Student: Which surface of the target, a Knr4/Smi1-like domain-containing protein from Lachnospiraceae, does this minibinder cover?

The target is: MDSLNFKNMIKEFSNKRPLLLSLNTDQKAAEEMITDVEKYYDIKLPKQYKEFVKDYGGGYFGFIVVFSCDHNSMFYIKDNVAKNWIYEKNFIPIIDLETGDFWGFEIKEGICQKTVGLYSHEEDEIQESTMDFFDVLIKYGFKSKI

The starting binder is: SREARRRLRDFLRRIIGRARRRGKVSVSSVLSRIRDFYEENAPFFSDRARAFFERMYAILSANRDSPVPVDDILFLLEIVLDDL

In silico complex, binder last:
């Protein structure tokens, strides 16, 4: 979904069901915090992820956890995602389902793809999807029946 | 497991049913019942059921002392039920 539609849905959820967003979120990312993460992993992060951490911070997000660029958070991406994910799987975990499974971005030539993939720890493999980052946030963060 | 999801669903329906009959429910009362259920039944939960339950508990705990409308509490519980 596009940025305007995502923002409108978040506003609607915040107004109608404030409990879903009642947990403290991570610090909103400045541009240098995002660039530091990109340099650390030698990747380019997707536009939707950058917009999200700038506007919302990350961390707790309804029923999921979004790894963030906030170096003071327990959900800081550099503290939760080892570099061997990129090297060995061409994948960066971004959304923690808290089961051993993750939604994340596949990486091609250092560039994160727009669509998300699902890592399954039981099969140790990534399942492709047609969803983008905002789609997964709404569907799995809020259990929304879009 | 399938049995754990059934037990969780039955437990949550009893809480929702009690809240609707009384017309109100306190967050602290719901947390106490949720904690007791979790401690008694945790070995039977799948990883997914445990993750949902723990998230629900965290959300309610953050609002323990806040004036949260009963309908918002019930909506959160019903979301968890719908995904079991």

Tutor: Binder helices 3 and 4 cover a hydrophobic patch around the target's L19, L23, Y60 and F63, bordered by its charged R17, E98 and K143. Nothing here has been made or tested; structures and outcomes alike are computed.

Student: With R55->S/A58->V in the binder, would the complex be more or less stable?

Tutor: Much less stable, by prediction. In helix 3, R55 lies against the target's Y60, G62 and F63 and forms a salt bridge with E98, while A58 grazes L23. The variant has no reliable pose. Serine probably lacks the reach and charge to replace arginine.

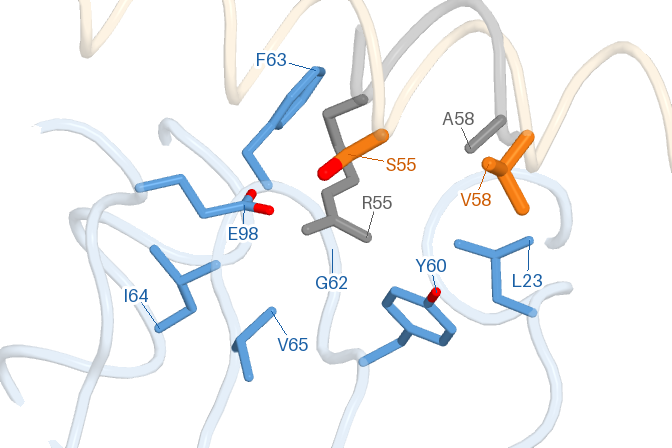
R55->S/A58->V on the baseline pose near target L23, Y60, F63 and E98, with old side chains gray, new ones orange and target residues blue. Here and below, any dashes link polar atoms that lie close in one sampled model; the text counts only contacts that most of the models share.

Student: A51->K/F75->Y: keep or toss?

Tutor: Toss; predicted binding worsens. K51 gains a salt bridge with the target's E98, and Y75, in helix 4, adds L20 to its R17 contact. But binder D47 loses target T99, and R55 loses G62, which may outweigh the gains.

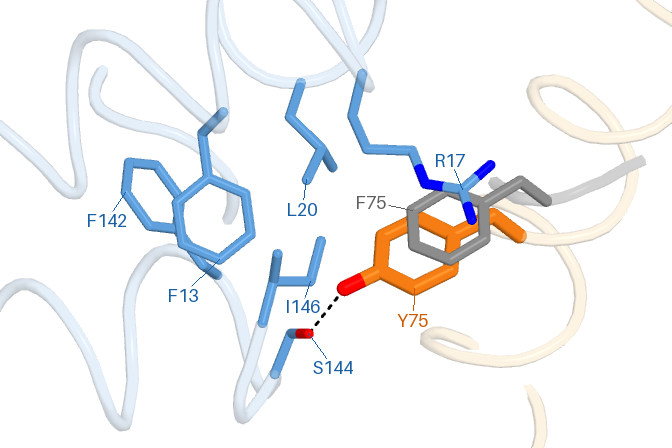
F75->Y near target R17 and L20.

Student: Does R55->L/I59->T leave binding unchanged?

Tutor: No, predicted binding drops sharply, with no dependable pose. Leucine cannot pair with the target's E98, and threonine puts a polar group where I59 meets L19 and L23. Either could hurt.

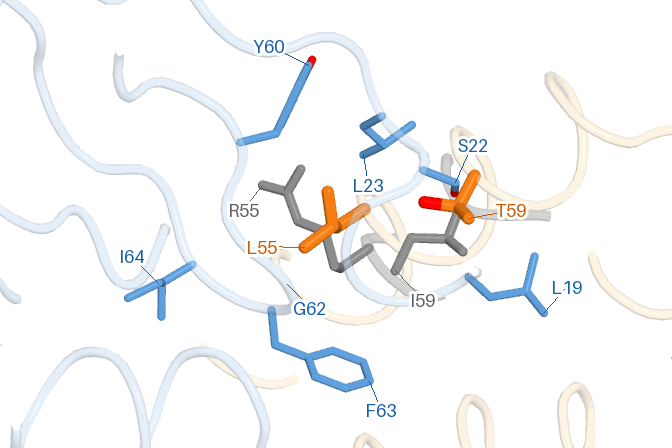
R55->L/I59->T on the baseline pose near target L19, L23 and F63.

Student: How would you describe the impact of F52->Y/R55->Y?

Tutor: Most likely very negative; the model cannot place the binder with confidence. F52 rests on the target's F63 and K143. Tyrosine adds a hydroxyl there, and at 55 swaps a flexible, charged chain for a ring that may fit poorly.

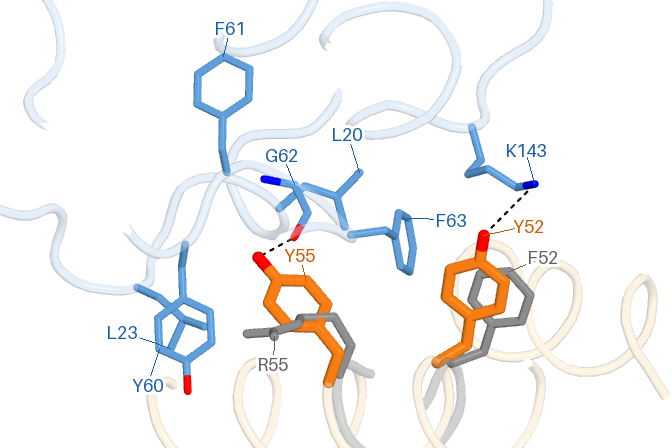
F52->Y/R55->Y near target Y60, F63 and K143.

Student: Would R55->Q/F75->V/L76->F make the complex more or less stable?

Tutor: Far less stable in the prediction, and the pose is uncertain. Glutamine drops the charge facing target E98, valine offers R17 less surface, and phenylalanine may crowd L76's place against L19 and F63.

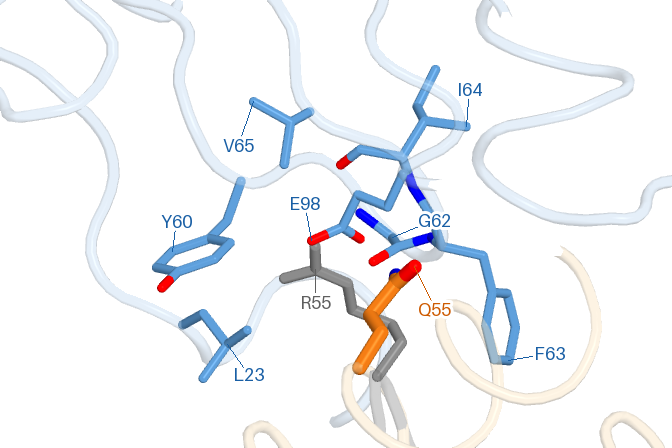
R55->Q on the baseline pose near target Y60, F63 and E98.

Student: Keep or toss A58->L/F75->H?

Tutor: Keep; predicted binding improves greatly, making this the baseline. Where alanine only brushes the target's L23, leucine packs against L23 and Y60. H75 stays against R17 and adds a hydrogen bond. Binder R55 also trades its packing on G62 for hydrogen bonds to the backbone of G62 and I64. Better filling and polar pairing may both contribute.

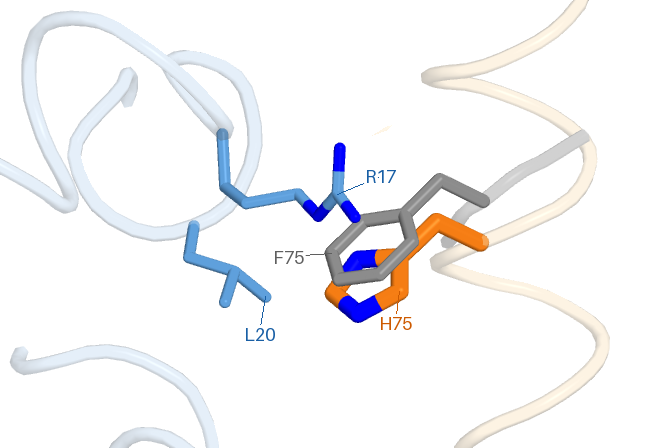
F75->H near target R17 and L20.

Student: Is binding unchanged by E40->A/F52->A/I73->V?

Tutor: No, it is predicted to rise, and all three carry forward. Position 40, in helix 2, has no lasting target contact, and 73 grazes L19 either way. A52 gives up K143 and most contact with F63, and H75 loses its hydrogen bond. The contacts don't explain the gain, but the ring at 52 seems dispensable.

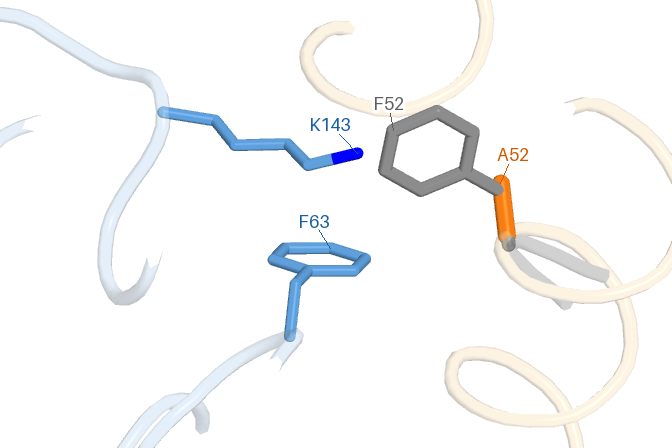
F52->A near target F63 and K143.

Student: What is the impact of I59->S/D71->R/I79->V?

Tutor: Strongly negative, most likely, with no trustworthy pose. I59 covers the target's L19 and L23, and I79 meets L20, F63 and K143, so shrinking them probably leaves gaps. R71 also brings positive charge near target R17.

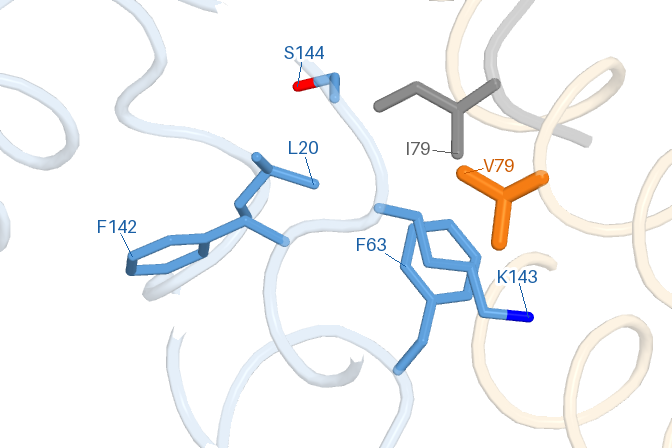
I79->V on the baseline pose near target L20, F63 and K143.

Student: With D47->F/D72->K, is the complex more or less stable?

Tutor: Much less stable, as modelled, and no clear pose emerges. D47 sits against the target's T99, while D72 touches P18 and L19 and pairs with R17. Lysine could turn that attraction into repulsion, though the bulky F47 may also matter.

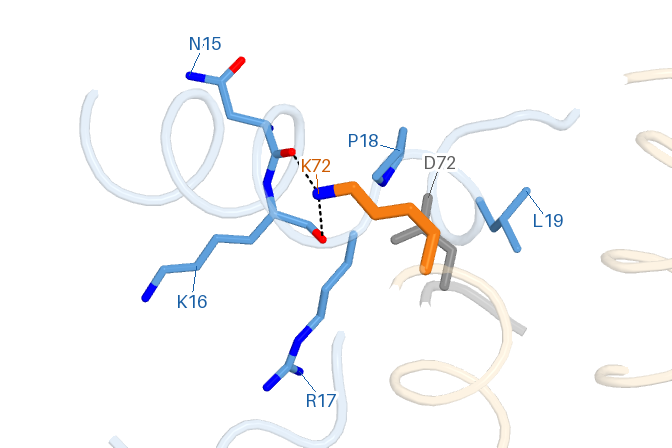
D72->K near target R17, P18 and L19.

Student: V68->P/D71->E: keep or toss?

Tutor: Keep; predicted binding improves, so the baseline takes both. P68 rests on the target's L19 as valine does, and E71 loses aspartate's faint contact with R17. Proline may stiffen the loop before helix 4, but the contacts show no clear cause.

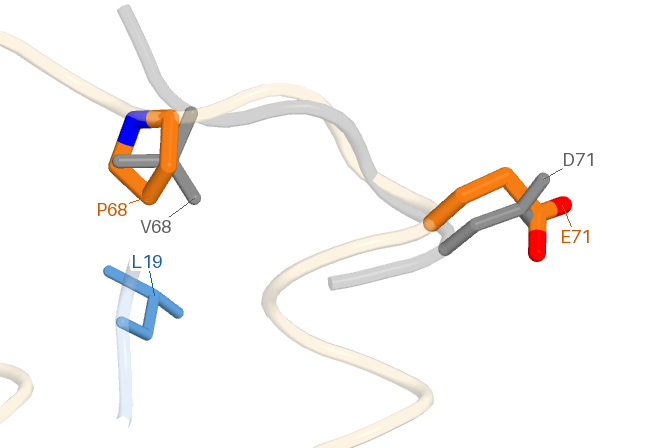
V68->P/D71->E with target L19.

Student: Does A51->D/L76->F leave binding as it is?

Tutor: No, computed binding falls steeply, and the pose becomes unreliable. A51 now packs against the target's E98, which would probably repel aspartate. Phenylalanine may again be too bulky between L19 and F63.

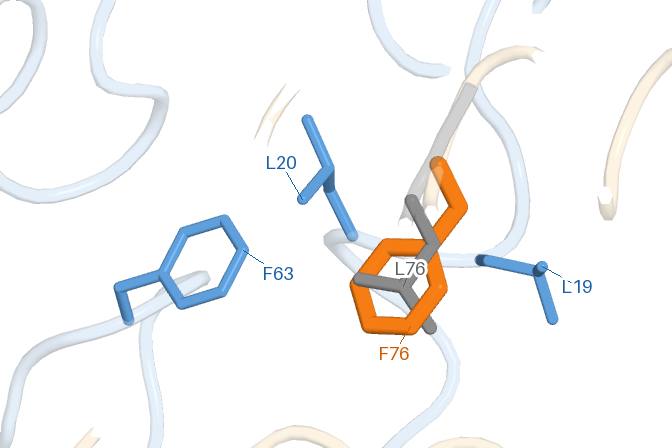
L76->F near target L19, L20 and F63.

Student: How would you describe the effect of V27->I/V70->L/E78->D?

Tutor: Very negative in the prediction, with no credible pose. None of these binder positions holds a steady target contact, so the interface offers no explanation. The binder's own packing or helix stability might suffer.

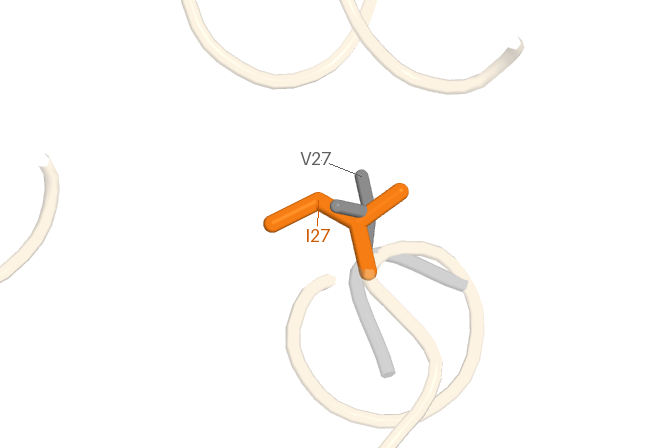
V27->I on the baseline pose, with no target residue close enough to draw.

Student: Would D36->R/H75->K leave the complex more or less stable?

Tutor: More stable, by prediction, and both join the baseline. H75 only skims the target's K16 and R17, whereas K75 hydrogen-bonds to the K16 backbone, despite the like charge of R17 nearby. That bond may help, though R36, with no steady target contact before or after mutation, could act indirectly.

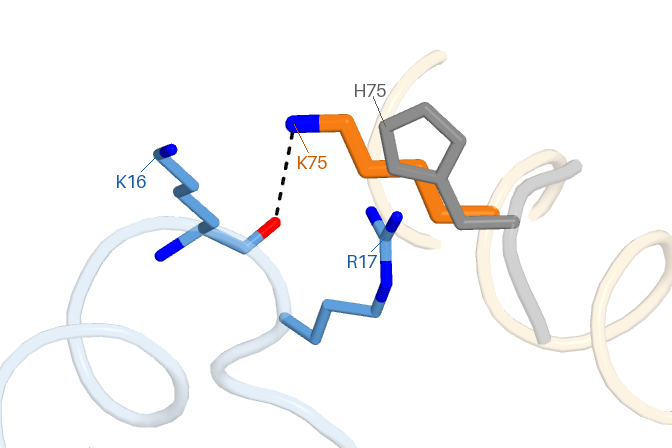
H75->K near target K16 and R17.

Student: Keep or toss R50->W/A62->T?

Tutor: Toss; predicted binding is far worse, without a convincing pose. R50 hydrogen-bonds to the backbone of target E98, which tryptophan is unlikely to reproduce. Threonine adds a branched side chain where A62 just reaches L23.

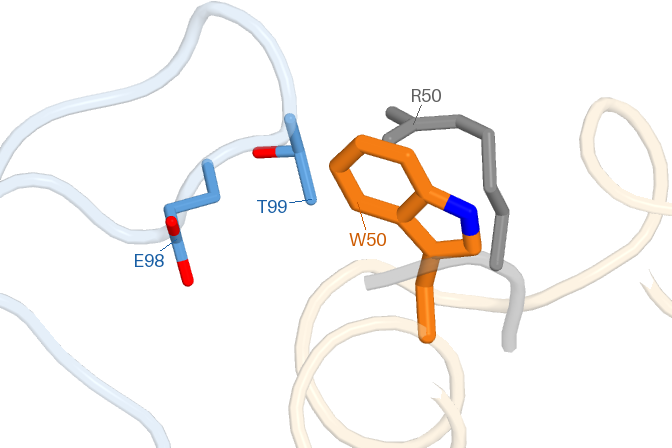
R50->W on the baseline pose near target E98 and T99.

Student: Is binding unaffected by D47->S/R50->K/R55->Q?

Tutor: No, it is expected to fall a long way, and the binder's placement is uncertain. Serine removes a like charge near the target's E122, but this step also risks the T99 contact, R50's backbone bond, and R55's links to G62, I64 and E98.

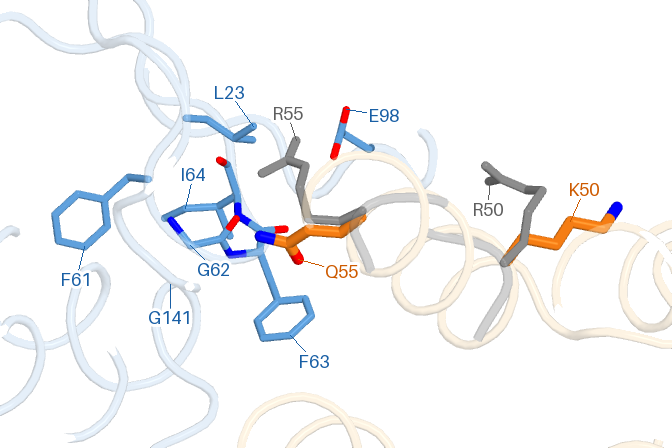
R50->K/R55->Q on the baseline pose near target G62, I64 and E98.

Student: What impact does L58->D/V73->A have?

Tutor: Most likely a large negative one, with no reliable pose. Aspartate puts a charge where leucine covers the target's L23 and Y60, which is probably costly. V73 scarcely meets L19, but shrinking it could loosen the binder itself.

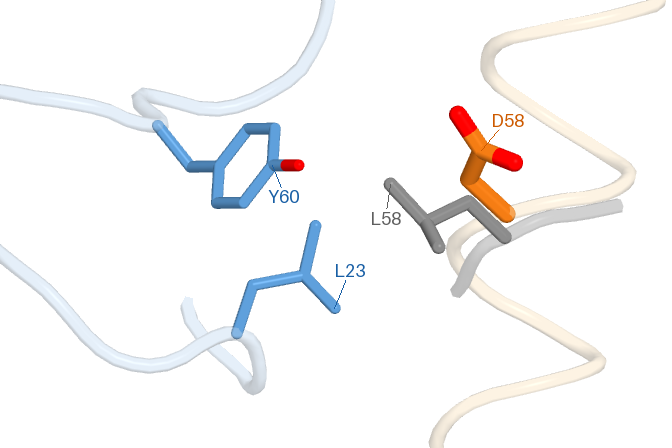
L58->D on the baseline pose near target L23 and Y60.

Student: With R55->Q/L76->K, would the complex be more or less stable?

Tutor: Far less stable, as computed, and the pose is in doubt. Glutamine cannot form R55's salt bridge with target E98, and lysine brings a charge against the hydrophobic L19 and F63.

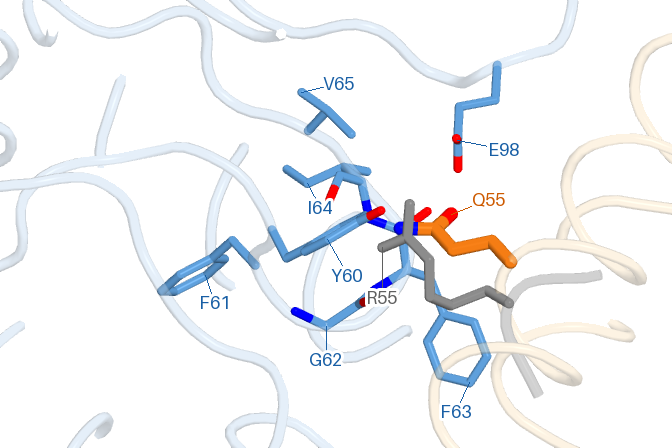
R55->Q on the baseline pose near target G62, I64 and E98.

Student: Which design comes out best overall?

Tutor: The baseline reached with D36->R/H75->K, which has a confidently modelled interface and far better predicted binding than the start.

Its sequence is: SREARRRLRDFLRRIIGRARRRGKVSVSSVLSRIRRFYEANAPFFSDRARAAFERMYLILSANRDSPPPVEDVLKLLEIVLDDL

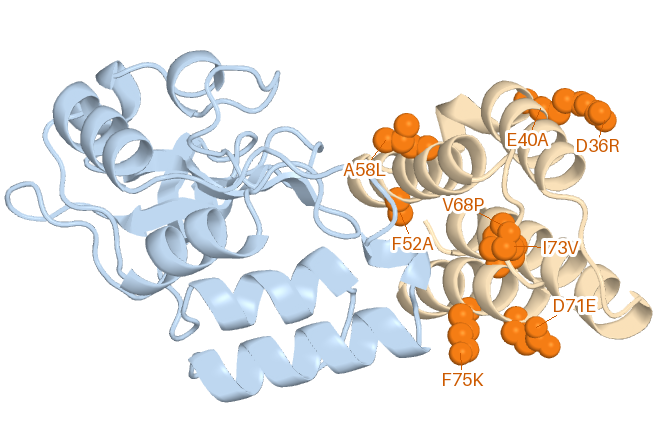
The final complex, with the target pale blue, the binder pale orange and side chains that differ from the start as orange spheres.

Student: So what does this target want from a binder?

Tutor: The predictions favor aliphatic side chains on its hydrophobic patch: binder L58 against L23 and Y60, I59 against L19 and L23, and L76, I79 and V80 around F63. Proline is accepted at 68, against L19, and alanine suffices at 52.

They also favor arginine at 55, reaching the target's E98 and the backbone of G62 and I64. Every variant replacing it fares far worse, although each carries other mutations too. Around the rim, binder R50 and K75 bond to the target's backbone, N63 bonds to S22, and D83 pairs with K143.

The predictions argue against charged or small polar residues on the hydrophobic patch, phenylalanine at 76, aspartate at 51 and lysine at 72. Since every step combines mutations, these preferences are inferences, and even conservative changes away from the interface can be costly.